An acidic protein surface is awkward to bind. Its carboxylates are comfortable in water, so a partner must repay whatever solvation it strips away while also covering the nonpolar side chains between them. This site on Immunity protein 51, from Isosphaeraceae, posed that problem, with glutamates scattered among aromatic and aliphatic residues on its strands and loops.

Target sequence: MGGEAYFVAPDACPRRSVSDHVQQLTATGYPCREEADEWGHWVVFDGLESTLNFTVEEGVAVFATFEMAVMNDPPELFDAVERAFAEAGWETGPVEEG

Starting nanobody sequence: QVQLQESGGGLVQPGGSLRLSCAASGSLDNSIALGWYRQDPGKGRELVALILGDGRIYYAGSVKGRFTISRDNAKNTVYLEMSSLKPEDTAVYYCNALIRQDDGRVVQFWGQGTQVTVSS

Structure prediction before any mutation:
Amino acid sequence: MGGEAYFVAPDACPRRSVSDHVQQLTATGYPCREEADEWGHWVVFDGLESTLNFTVEEGVAVFATFEMAVMNDPPELFDAVERAFAEAGWETGPVEEG
Amino acid sequence: QVQLQESGGGLVQPGGSLRLSCAASGSLDNSIALGWYRQDPGKGRELVALILGDGRIYYAGSVKGRFTISRDNAKNTVYLEMSSLKPEDTAVYYCNALIRQDDGRVVQFWGQGTQVTVSS
């Protein structure tokens, strides 16, 4: 079951930039990079199709959504991404389309 | 289950104001996130404003100080108050909600959009 996930930084959570999250995700074995564009703060994984979109306030990441490309990307990516946010103290969970 | 319906869009002169409303057909009490996004033709959707379930509010830099997001839980409605409108604000505006269901699943809902056109 592919899909989406949401991630919310609790108010008391240490302040982290998108770059901090990129470093953490890369360390889990999924190299990725931030792409600046008109749609905001996107993170793409090298050689994969799944994406993260971050909401950023004054350099601090506060919310994110993850779109998993289940047909092309390894299913383990979803668990790795979810775990990385959980380890950072963020609230995480899967999202279904209504 | 939940349907979102935007209203309040229209044609307005630069410097003008509009209030967008997003009426939900069900409760917004268990929202993880409520937001407004906008989309230019041929572009992706840009976050405009976000209310998290704990009440924290965030704005895109391009609208901070000019737009205000709010909610009225009794009416299951989310608002976007827009002032000092610029031609660059022209877009279709979409309401979005991430809502935790009674069974614990989180479901994403989108409205159908309302057009805002800022032009002399």

All structures and binding outcomes here were predicted by computer, and none was measured. Numbering runs sequentially along each chain and follows no antibody scheme.

At the start, the binder's CDR2 lay over target T55, V62 and F63, while its CDR3 paired backbone to backbone with target E96 and G98. Each step changed the parent, meaning the best design so far, and only an improvement replaced it.

In the first step, R56S and Y58F together were predicted to leave the nanobody a poorer binder than the parent. Binder R56 had hydrogen-bonded to the backbone of target A9 and rested against D11, whereas serine made no lasting contact. F58 kept the tyrosine's packing against target T55, E57 and V62, so the lost arginine was the likelier cause.

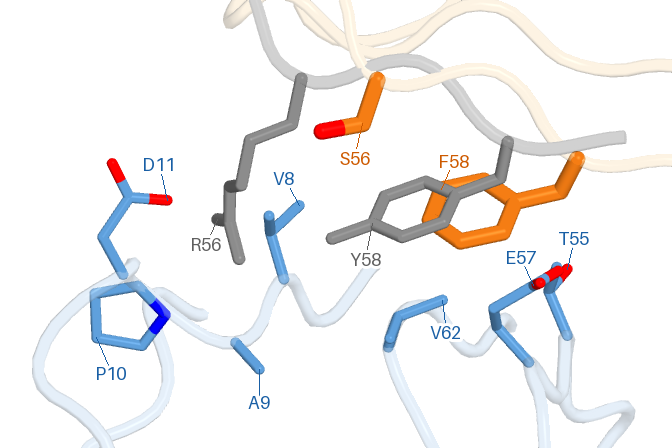
R56S and Y58F, with old side chains in gray, new ones in orange, and target V8, A9, P10, D11, T55, E57 and V62 in blue. In every panel, a dashed line is a polar contact in that particular model; a bond that most other predictions lack is treated as absent in the text.

R56Y alone was predicted to weaken binding greatly. The variant could not be placed reliably on the target. A rigid tyrosine ring presumably could not reproduce the way arginine's flexible, charged side chain reached the backbone of target A9 beside acidic D11.

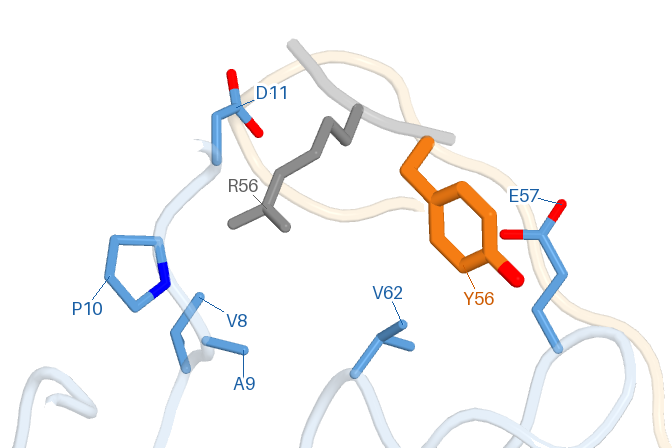
R56Y with target V8, A9, P10, D11, E57 and V62.

With L50I, the binder was expected to grip the target about as tightly as the parent, which stayed in place. Leucine had touched target T55 and F63, while isoleucine touched only F63, suggesting that the contact with T55 contributed little from this position.

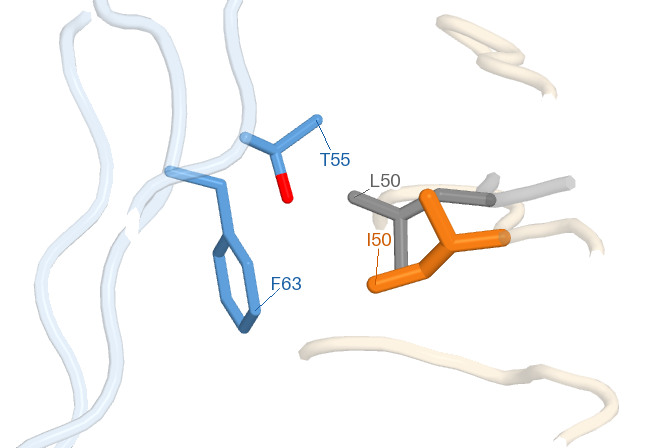
L50I with target T55 and F63.

The Q108H variant was modelled to engage the target far less strongly than the parent. In CDR3, Q108 had hydrogen-bonded to target E4 and E97 while its backbone paired with E96 and G98. Histidine gave no dependable bound structure, perhaps because its ring could not put donors where the more flexible glutamine had.

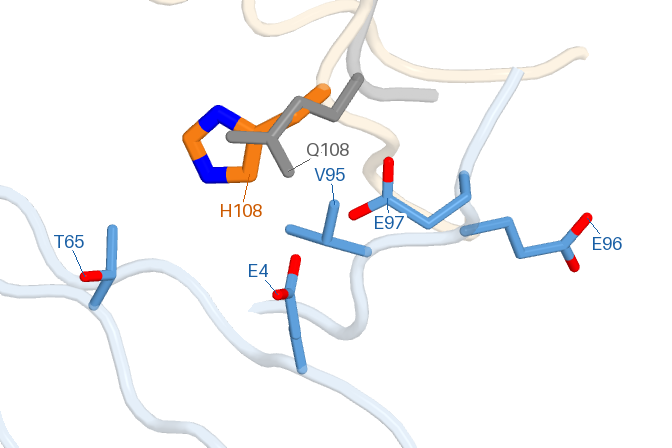
Q108H laid onto the parent's pose, with target E4, T65, V95, E96 and E97.

When R56I and R100S were applied, contact with the target was predicted to weaken sharply. Besides losing R56, the binder gave up a CDR3 arginine that had hydrogen-bonded to target Y6 and formed a salt bridge with E91. No trustworthy complex emerged. Removing positive charges beside an acidic surface was a plausible cause, though their separate costs were unknown.

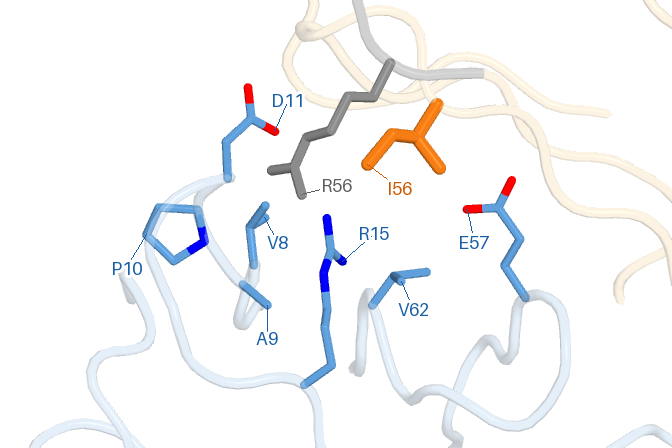
R56I with target V8, A9, P10, D11, R15, E57 and V62.

Against the parent, Q101R and V106W were predicted to make a better binder, and both were carried forward. In CDR3, Q101 had lacked a steady partner, whereas R101 formed a salt bridge with target E96. V106 had packed against target Y6 and paired with the backbone of E96. Tryptophan kept those contacts, spread over target V8, E91, T92, G93 and V95, and added a backbone hydrogen bond with P94.

Nearby contacts shifted too: binder Q108 gained a hydrogen bond to target Y6, while binder I32 left that ring. Broader burial and better charge pairing could each have helped, and this step did not separate them.

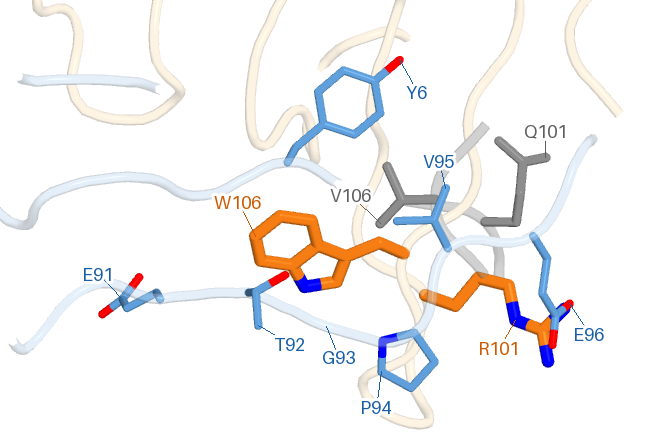
Q101R and V106W with target Y6 and E91 through E96.

I32F with F109H was predicted to weaken binding severely. I32, in CDR1, had only grazed target V8, and F109, in CDR3, had lain against target G98. Crowding by the new phenylalanine or poorer packing by the polar histidine was conceivable, but the bound structure was too uncertain to tell.

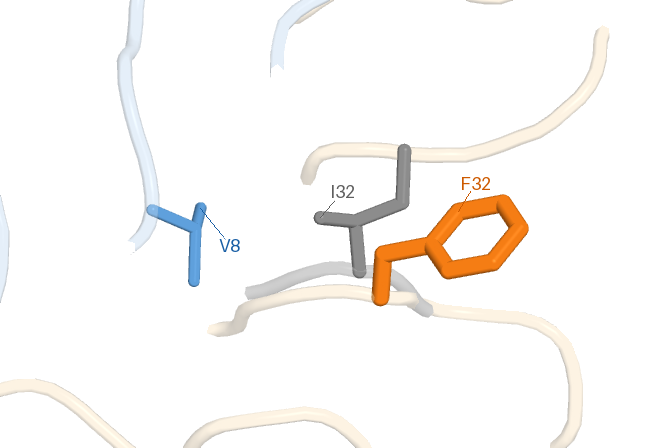
I32F laid onto the parent's pose, with target V8.

Once L50M was made, the binder was expected to hold the target more loosely than the parent did. Both leucine and methionine packed against target F63 from this CDR2 position, so the contacts did not explain the loss.

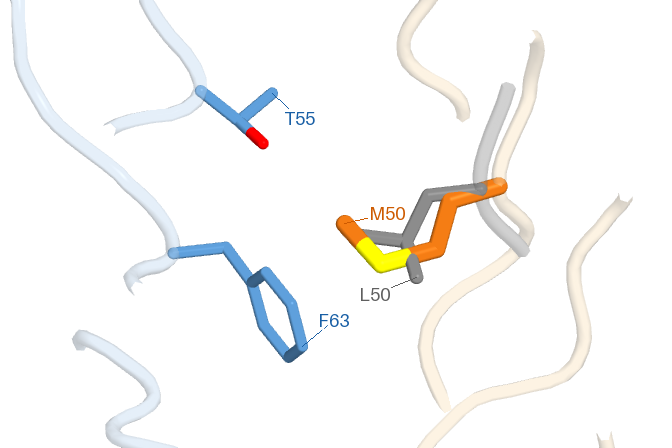
L50M with target T55 and F63.

The R105Y variant was computed to engage the target more strongly, and it became the parent. This CDR3 position traded a salt bridge with target E96 for packing against P94 and E96. Aromatic rings sit well on proline, and with binder R101 already paired to target E96, the charge at 105 may have been dispensable. Elsewhere, framework V63 met target W39, and binder W106 lost contact with target V95.

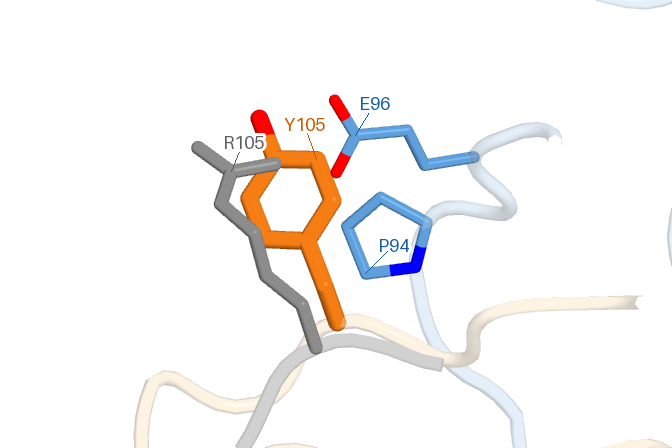
R105Y with target P94 and E96.

When I57L was applied, binding was predicted to weaken. Neither side chain at this CDR2 position touched the target steadily. Binder L52 did lose its packing against target F63, which suggested an indirect effect on the loop's shape.

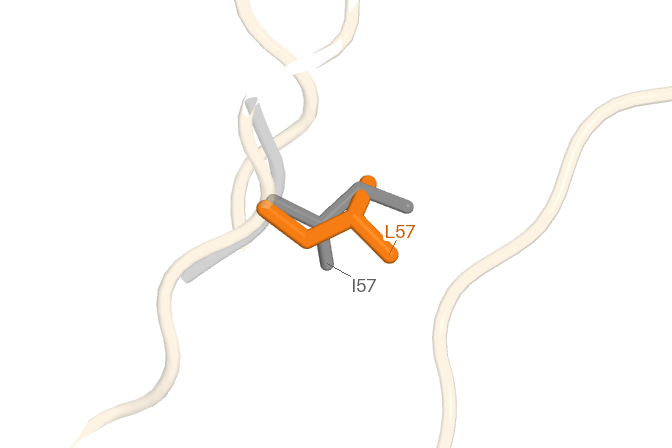
I57L, with no target residue close enough to be drawn.

Against the parent, R56K, V107T and Q108S were predicted to leave a far poorer binder. K56 formed a salt bridge with target D11 but lost arginine's hydrogen bond to the A9 backbone. T107, like valine, only brushed the target. S108 kept the backbone pairing and the hydrogen bonds to target E4 and Y6, but no longer reached V95 or E97. Shorter reach at 56 and 108 may have mattered, although the framework also lost contacts with target E38 and W39.

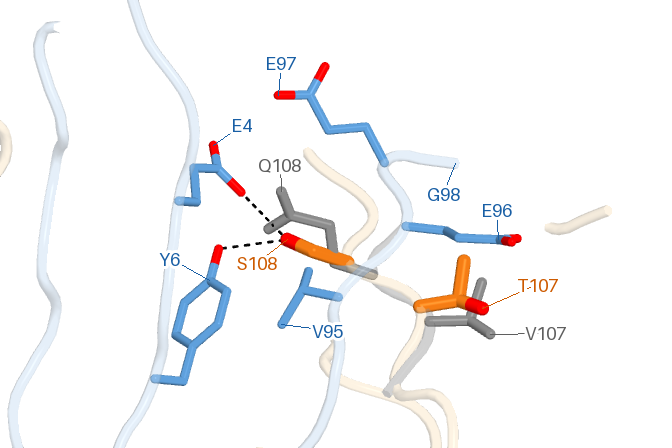
V107T and Q108S with target E4, Y6 and V95 through G98.

D54E, N96G and R100Y together were predicted to weaken binding drastically. Binder D54 and N96 had only skimmed target D11 and Y6, respectively, whereas binder R100 had held a salt bridge with target E91. Tyrosine could not supply that charge, and glycine may have loosened the base of CDR3. Without a reliable complex, both explanations remained guesses.

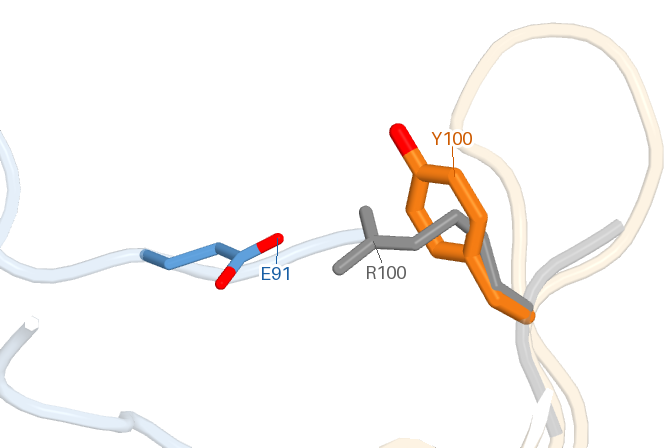
R100Y laid onto the parent's pose, with target E91.

With L50M, Y58P and Q108K, the binder was expected to grip more tightly than the parent, and all three changes were kept. M50 still lay against target F63, and P58 covered target T55, E57 and V62 as tyrosine had. K108 preserved the backbone pairing while turning glutamine's hydrogen bonds with target E4 and E97 into salt bridges. Binder R56 also shifted its packing from target D11 to E57.

A long, flexible cation between glutamates was an appealing explanation, but lysine was never tested alone. L50M had been unfavorable by itself in an earlier parent, so it may simply have been carried along.

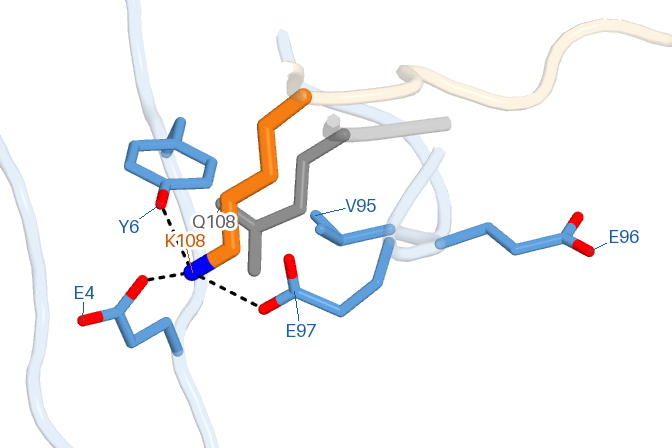
Q108K with target E4, Y6, V95, E96 and E97.

The P58N variant was modelled to engage the target much less strongly than the parent. Asparagine kept contact with target T55 and gained a hydrogen bond to the V56 backbone, but gave up packing against E57 and V62. Backbone hydrogen bonds from binder I57 and G61 to target E57 and E38, respectively, also disappeared. The position seemed to need the nonpolar surface that tyrosine, phenylalanine and proline had all offered.

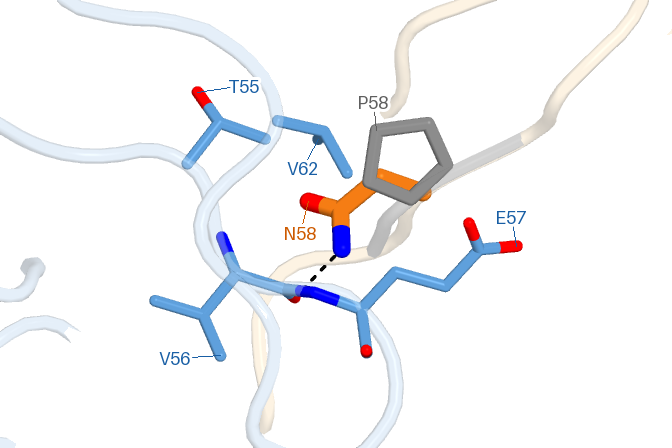
P58N with target T55, V56, E57 and V62.

When L98V was applied, the hold on the target was predicted to weaken. This CDR3 leucine had spanned target Y6 and F63, and the shorter valine reached only Y6. Binder A33 picked up a contact with target F63, apparently without making up the difference.

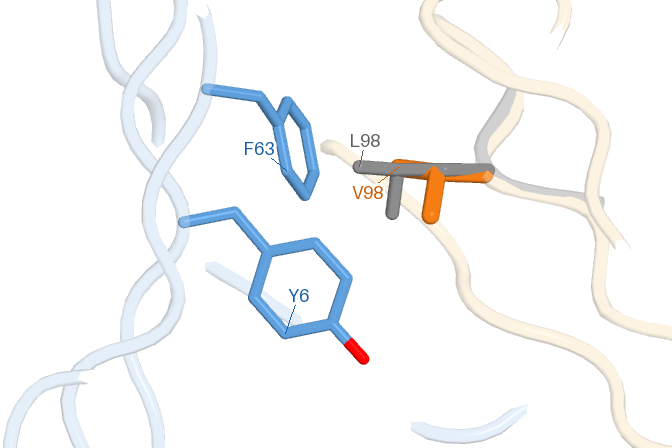
L98V with target Y6 and F63.

Compared with the parent, Y105G was predicted to give a poorer binder. Tyrosine had rested on target P94, which glycine scarcely touched, and binder V107 lost its packing against target E96. The loss fitted a useful role for the ring, though extra backbone flexibility could also have contributed.

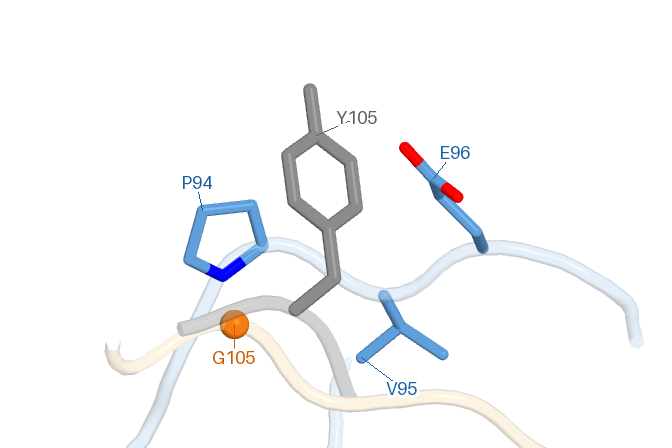
Y105G with target P94, V95 and E96.

I57N was predicted to leave binding essentially unchanged, and it was not adopted. In this parent, I57 made a backbone hydrogen bond to target E57, whereas N57 made only a glancing contact. Binder A33 meanwhile gained packing against target F63. These contacts did not explain why asparagine was tolerated when leucine, in an earlier parent, had not been.

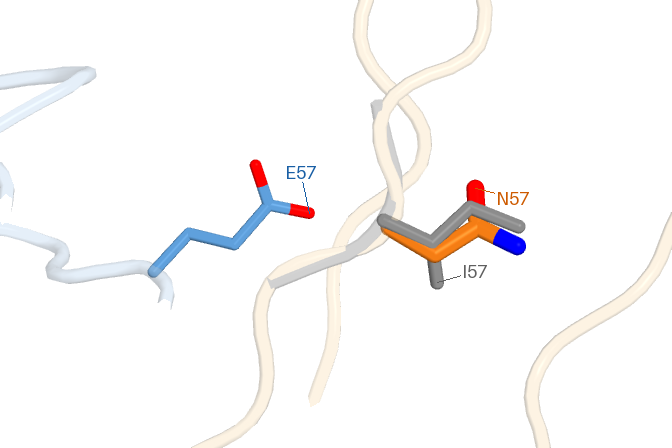
I57N with target E57.

Once G104V and W106L were made, the binder was expected to grip far more loosely than the parent. V104 packed against target P94, which glycine had hardly reached. L106 kept the backbone pairing and touched target G93 and V95, but lost Y6, V8, E91 and T92. The salt bridge from binder R100 to target E91 also broke. Losing the broad indole was the likeliest cause, though neither change was isolated.

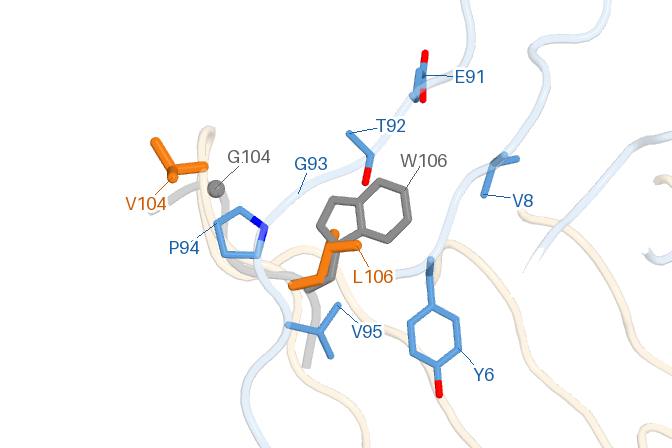
G104V and W106L with target Y6, V8 and E91 through V95.

The best design overall carried L50M, Y58P, Q101R, R105Y, V106W and Q108K. It was predicted to bind far better than the starting nanobody, and its interface was modelled with confidence.

Final sequence: QVQLQESGGGLVQPGGSLRLSCAASGSLDNSIALGWYRQDPGKGRELVAMILGDGRIPYAGSVKGRFTISRDNAKNTVYLEMSSLKPEDTAVYYCNALIRRDDGYWVKFWGQGTQVTVSS

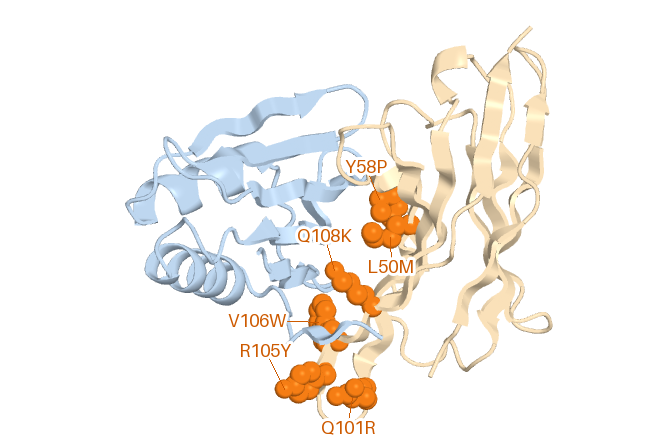
The final complex, with the target in pale blue, the binder in pale orange and side chains that differ from the start as orange spheres.

For this target, the predictions favored a CDR3 whose backbone paired with target P94, E96 and G98 and whose side chains covered the surface alongside. That meant a broad aromatic at binder 106, a ring at 105 over target P94, and a hydrophobe at 98 long enough to span target Y6 and F63. Around these sat long cations: binder R100 facing target E91, R101 facing target E96, and K108 between target E4 and E97. Support for the tryptophan and these charges came only from combined changes.

In CDR2, the predictions favored arginine at 56 to reach the backbone of target A9, a nonpolar surface at 58 against target T55, E57 and V62, and an aliphatic residue at 50 against target F63. The framework added contacts with target E38 and W39. The changes to avoid, on these predictions, were replacing R56, putting a small polar residue at 58 or histidine at 108, shrinking the packing residues of CDR3, and removing a cation whose acidic partner had no other charge to pair with.